Substitutions in a nanobody designed against MabA

The target is the bacterial 3-oxoacyl-[acyl-carrier-protein] reductase MabA.

Target sequence: MSAGPRLDGRRVLVTGAGQGIGRGIALACAQAGAEVLVNDLRAERCEEVAGEIRSAGGTAASAPFDVTDYDAVTAALAAHAPPDVLVNNAGNAGAEGFATRARFAETEPADWEAFLRVNLYGVLHCTRAVLPAMVSNKWGRVLTVVSDAGRAGDPGGAVYGAAKAGAAGLTRSLALENGRYNITANNISLGTMRTPLTEPLWAEQADSPQAKAILQNYAIRRPGVPDDVTNLVLLLASDQGSWITGQTICVNGGFSFAL

Starting nanobody, numbered sequentially along the chain: QVQLQESGGGLVQAGGSLKLSCTASGLTDNTIDLGWFRQIARKKREFVASILVETGITNYLDSVKGRFIISRDDAKNTLYLQMNSLKPEDTAVYYCAALVSLSEFNPSDSITYWGQGTQVTVSS

In silico complex, binder last:
Amino acid sequence: MSAGPRLDGRRVLVTGAGQGIGRGIALACAQAGAEVLVNDLRAERCEEVAGEIRSAGGTAASAPFDVTDYDAVTAALAAHAPPDVLVNNAGNAGAEGFATRARFAETEPADWEAFLRVNLYGVLHCTRAVLPAMVSNKWGRVLTVVSDAGRAGDPGGAVYGAAKAGAAGLTRSLALENGRYNITANNISLGTMRTPLTEPLWAEQADSPQAKAILQNYAIRRPGVPDDVTNLVLLLASDQGSWITGQTICVNGGFSFAL
Amino acid sequence: QVQLQESGGGLVQAGGSLKLSCTASGLTDNTIDLGWFRQIARKKREFVASILVETGITNYLDSVKGRFIISRDDAKNTLYLQMNSLKPEDTAVYYCAALVSLSEFNPSDSITYWGQGTQVTVSS
């Protein structure tokens, strides 16, 4: 017997689902009975994850498109029945790299666009594309994956943080506008995650000073795993999530606190 | 497992040029940045140059800007540092570095891998 809420009869679009936590969300939604549209920029990644779902007895289709290109979004989605659930997960983290140019005062406007386009406009594009059908059907769920780095602030990540905070702000307005159509909109704010993509590095680095320094910022001193996130996604995406809207819910091991 | 091996160091006269190479193995899709650092005797290791993996954006220490050029050859898994107009103050052990993310969502959650270093000596 599957633990947790069911998504039988629902169609779920997950953006950036070809790897990492997005893959984990896609797999969990399919296991819960959803038909999953697997998005990624790379078509091969979409096909791999969709195949993985089908091999496990689930239902999935590959939906490759670039979230930063609104025409590509609408064209790709026209090939499928409208989603009931959107999980905005595609993103480009604002990692500083080695360089000192990460301070905002030392950035140039050309540096900003890569982060704004994916992390903010990508969310606007996909949400705008799916929302009219949800309104018409009087049912929908919009989930947006954001970051505690964007919510609490992160030196060197100013534009990434601005984009994620902007996406979070969109969610609140959508909740107010669409609640009367039985549509909820929520953010899920994540801390560090140990996924199949990062698993070999976490295993290799388990006792390193660098890994210990990272985990000291967490009340629960381990990296998160997909199951820490996916049960909340299933709850919010299901009929059981109908009274939760406009919220930012942190799944972050106590890295920071919502106020 | 990420492994980095530098080569191309040596002795050169002031005003001369050297090209450093770093061969890399075990790099993964969560590699954020590749770069060069240097350590001048009795000082902390300092940033010299980097190239972001996803965008190709380069960054340089101010004192080497215009003289040093970082580049990479993905087919050979090799990072380069072309060092021109070398000065005696550029004398250092040069290290190749890879910054690898442990997290999709917290940029600060990353690990740095280091090479063994290669000596560059610039004589006056």

All structures and binding changes described here are computed predictions, not measurements.

Step 1. S103Q replaces a CDR3 serine that rests against target T192. Predicted binding worsens, and the starting design remains the baseline. The variant cannot be placed reliably on the target, so its contacts are unknown, but glutamine may be too long for this site.

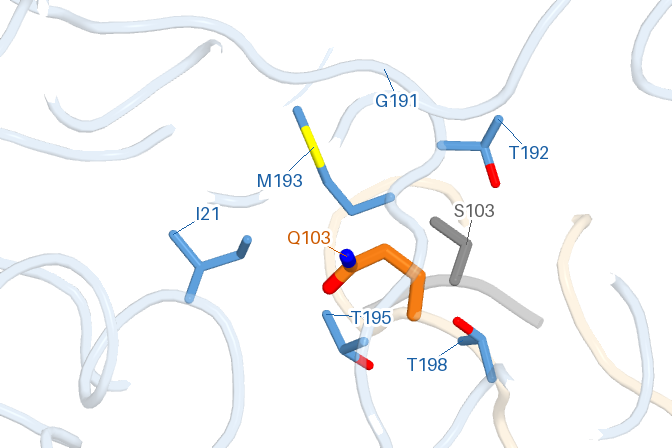
S103Q near target G191, T192 and M193, with the old side chain in gray, the new one in orange and target residues in blue. Throughout, dashed lines are the polar contacts of just the one model drawn; the discussion ignores those that don't recur across predictions.

Step 2. G35N adds a side chain to a CDR1 glycine that only grazes target F98. As long as G35N is included, the binder is expected to underperform the baseline, so glycine stays. No dependable binding geometry emerges; asparagine may crowd the space beside the F98 ring.

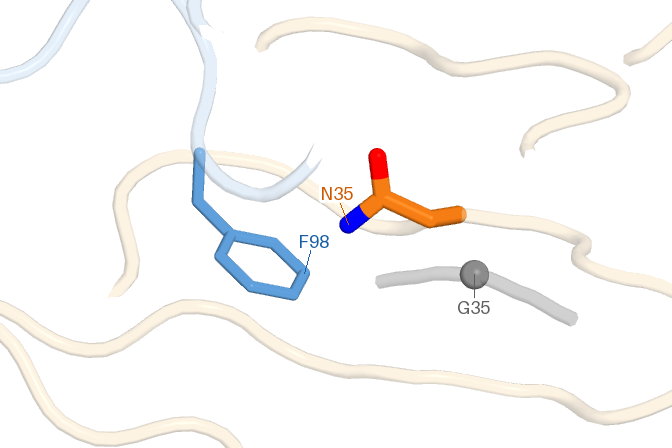
G35N beside target F98.

Step 3. S108D changes a CDR3 serine that hydrogen-bonds to target D154. Taken on its own, it appears to disfavor modelled binding and is dropped. The resulting complex is uncertain. A small hydroxyl probably fits beside D154 better than a larger group, and repulsion between two carboxylates could add to the cost.

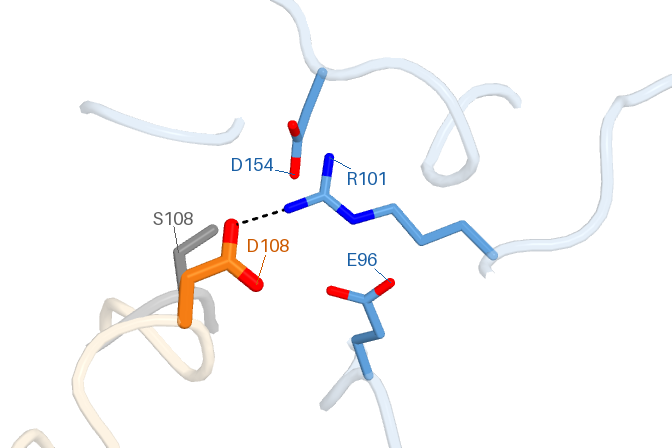
S108D with target E96, R101 and D154.

Step 4. L52M alters a CDR2 leucine in marginal contact with target G97. If it is introduced, the prediction is essentially no change in binding, and leucine is retained. Methionine lies more fully against G97, and binder P107 gains contact with target Y160, but these additions seem to contribute little.

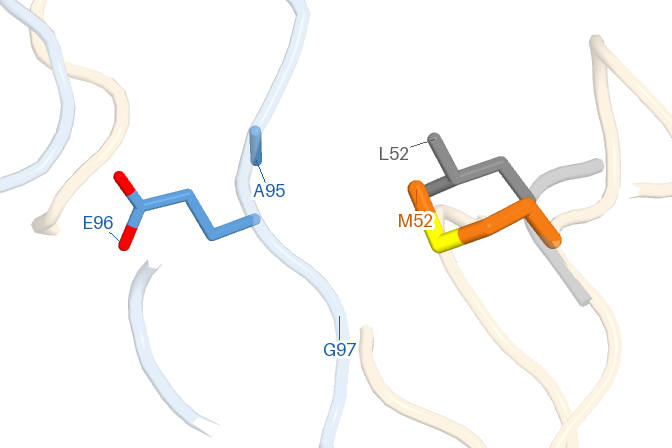
L52M alongside target A95, E96 and G97.

Step 5. S103A removes the hydroxyl from the serine next to target T192. For this variant, we expect binding on par with the baseline, which is kept. Alanine preserves the T192 contact. Together with the glutamine result, this suggests that small size matters more here than the hydroxyl.

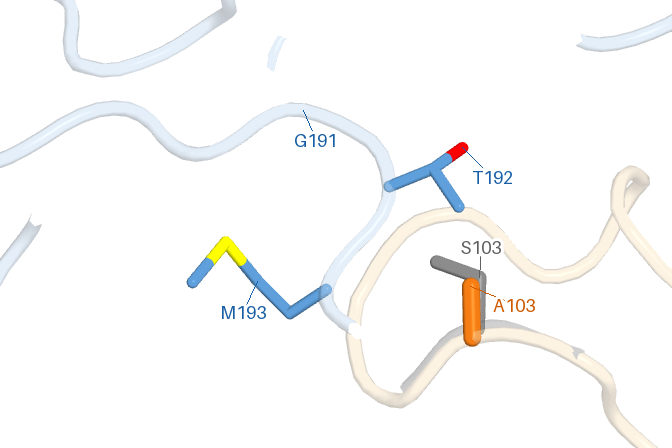
S103A with target G191, T192 and M193.

Step 6. E104F replaces a CDR3 glutamate that contacts target G20 and I21 and hydrogen-bonds to the I21 backbone. Computed binding worsens, so glutamate stays. The variant has no well-defined placement. A carboxylate can accept a hydrogen bond from a backbone amide, whereas a phenyl ring cannot, which may explain the loss.

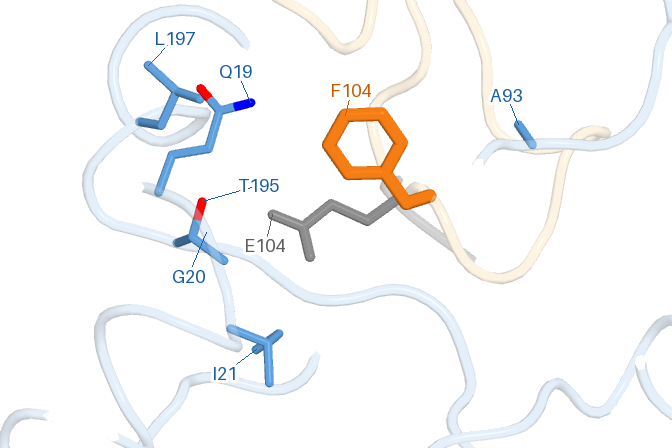
E104F near target G20, I21, T195 and L197.

Step 7. D33E lengthens a CDR1 aspartate that lies against target G97 and F98 and hydrogen-bonds to the F98 backbone. With D33E included, the binder is predicted to fall short of the baseline, and the substitution is discarded. Its contacts cannot be assigned with confidence. Because the charge is conserved, the likely problem is that the extra methylene misplaces the carboxylate.

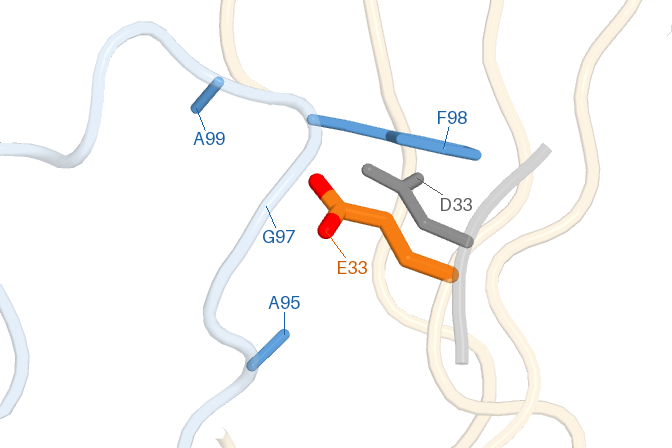
D33E beside target G97, F98 and A99.

Step 8. D109L replaces a CDR3 aspartate that hydrogen-bonds to target T192 and Y218 and touches I214. In isolation, it appears to weaken predicted binding and is not kept. No trustworthy complex results. Leucine has a similar branched shape but no polar side-chain atoms, so lost hydrogen bonding is a plausible cause.

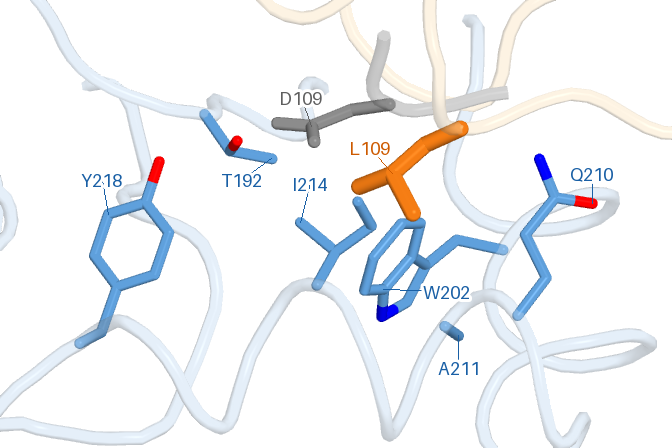
D109L among target T192, I214 and Y218.

Step 9. L102F enlarges a CDR3 leucine that sits against target L201 and W202, with a backbone hydrogen bond to W202. If it is introduced, the predicted verdict for binding is improvement, and the variant becomes the baseline. Phenylalanine keeps those interactions and also reaches target Q205, A211 and I214. Elsewhere, binder I111 gains contact with target L201, while binder T112 loses its backbone hydrogen bond to target Q210. The broader ring probably fills this largely hydrophobic, helical site more completely.

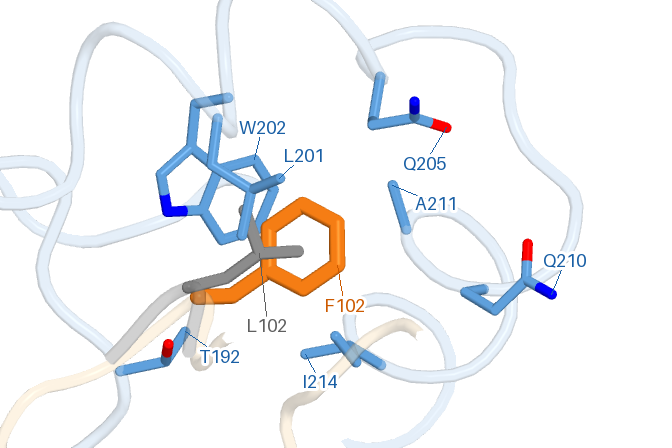
L102F with target L201, W202, Q205, A211 and I214.

Step 10. E104R reverses the charge of the CDR3 glutamate, which now touches target G20 and L197 and hydrogen-bonds to T195 and the I21 backbone. For this variant, we expect binding far weaker than the baseline's, and it is rejected. Its position on the target is unresolved. Like phenylalanine, arginine is bulkier than glutamate and cannot stand in as a hydrogen-bond acceptor, which could account for both results.

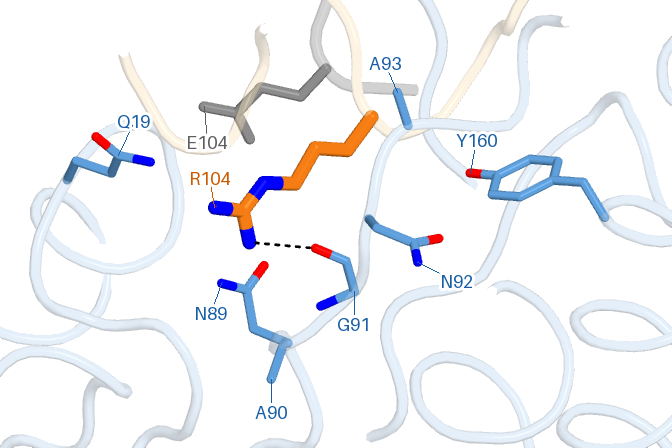
E104R near target Q19, N89, A93 and Y160.

Step 11. S110Y replaces a CDR3 serine that only brushes target Q210 and I214. Predicted binding improves, and S110Y joins L102F in the baseline. Tyrosine meets a different patch, target A93 and G94, and makes a backbone hydrogen bond to target R101. Binder N30 trades packing against target L197 for a hydrogen bond to its backbone and contact with T198. Binder I111 leaves target L201 and Q205, and framework K44 approaches the like-charged target R103. The gain may therefore reflect a resettled interface as well as a flat ring covering small residues.

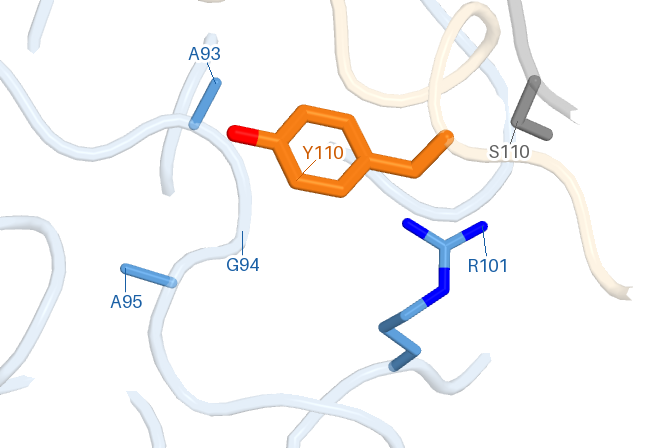
S110Y beside target A93, G94, A95 and R101.

Step 12. N106K changes a CDR3 asparagine that hydrogen-bonds to target S147. As long as N106K is included, the binder is predicted to outbind the baseline, so it is carried forward. Lysine gives up that bond and lies against target G191 and F255, while binder S108 gains a hydrogen bond to target D154. No salt bridge to the lysine appears, so the benefit may come from its long aliphatic stem and a better-seated loop.

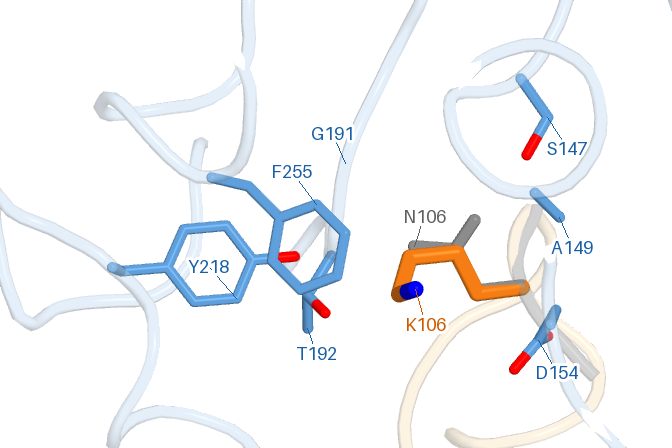
N106K with target S147, D154, G191 and F255.

Step 13. S108N replaces the serine that now hydrogen-bonds to target D154 through both backbone and side chain. Taken alone, it appears to disfavor computed binding strongly, and serine stays. Asparagine still touches D154 but bonds instead to the backbone of target P155. Several contacts form elsewhere, but binder E54 loses its salt bridge with target R42, and binder L52 and L99 part from target E96 and R101, respectively. Since neutral asparagine and charged aspartate both fare worse, serine's compact fit to D154 probably matters beyond charge alone.

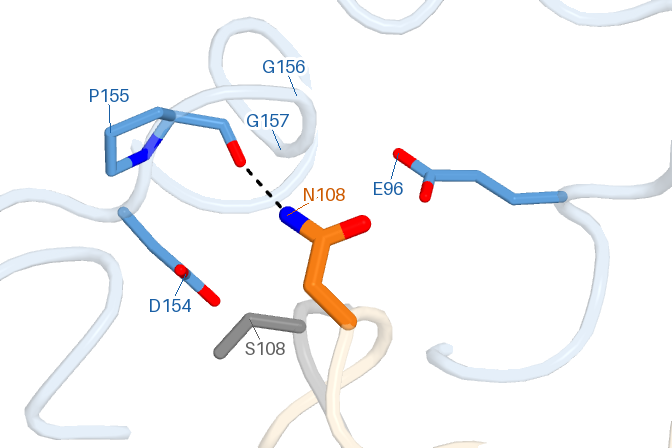
S108N near target D154, P155 and G157.

Step 14. Y113F removes the hydroxyl from a CDR3 tyrosine that hydrogen-bonds to target Q205 and leans on Q210. If it is introduced, the expected result is no real change in binding, and tyrosine is retained. The ring keeps its Q210 contact, while the Q205 bond disappears and binder F102 loses touch with target A211. The hydroxyl thus seems dispensable.

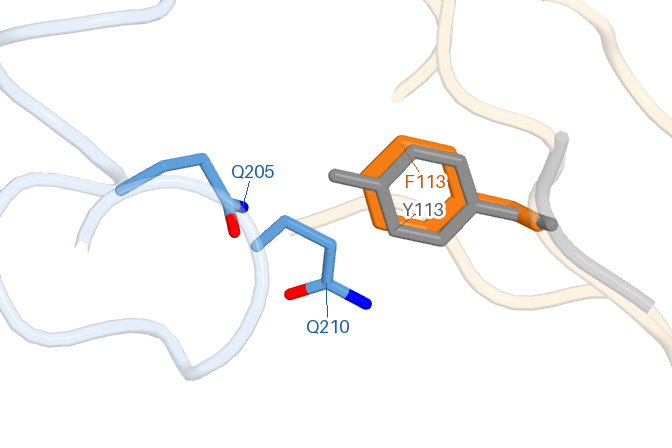
Y113F with target Q205 and Q210.

Step 15. L34F enlarges a CDR1 leucine that scarcely reaches target F98. For this variant, we expect binding comparable to the baseline's, and leucine stays. Phenylalanine is just as peripheral, although binder S50 gains contact with target F98. Position 34 probably contributes little directly to the interface.

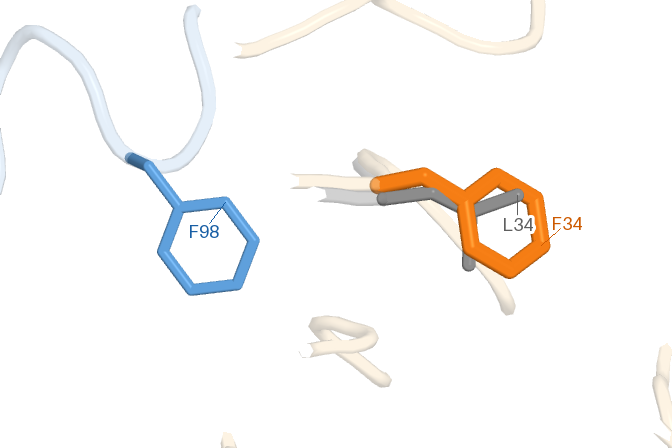
L34F beside target F98.

The best design is L102F+S110Y+N106K. It is predicted to bind far better than the starting nanobody, with moderate confidence in the modelled interface.

Final sequence: QVQLQESGGGLVQAGGSLKLSCTASGLTDNTIDLGWFRQIARKKREFVASILVETGITNYLDSVKGRFIISRDDAKNTLYLQMNSLKPEDTAVYYCAALVSFSEFKPSDYITYWGQGTQVTVSS

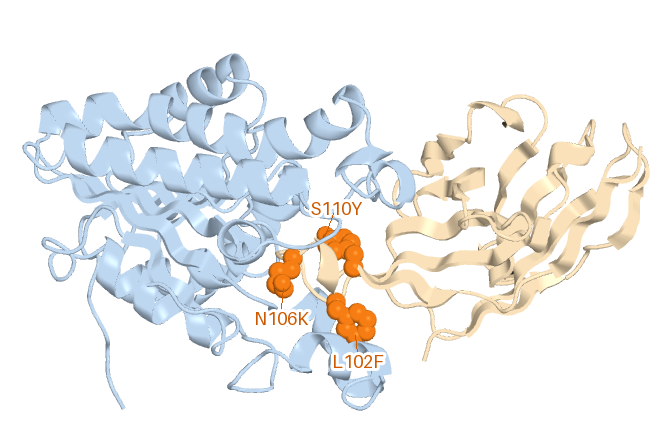
The final complex, with the target in pale blue, the binder in pale orange and the L102F+S110Y+N106K side chains as orange spheres.

The predictions favor an interface carried mainly by CDR3, supported by binder D33, F37, F47 and L99 around target F98. Larger side chains are preferred at three binder positions: an aromatic ring at 102 against target L201, W202 and I214, lysine at 106 along target G191 and F255, and tyrosine at 110 over target A93 and G94.

Elsewhere in the binder, they favor a small residue at 103, serine at 108 facing target D154, and short carboxylates at 33 and 109 for hydrogen bonds to the target's F98 backbone and T192. Glutamate is the best residue tried at 104, although it has no clear contact in the final complex. The conservative substitutions tried at 34, 52 and 113 are tolerated without benefit. The predictions argue against adding bulk at 33, 35, 103 or 108, making 109 hydrophobic, and placing an aromatic or positive side chain at 104.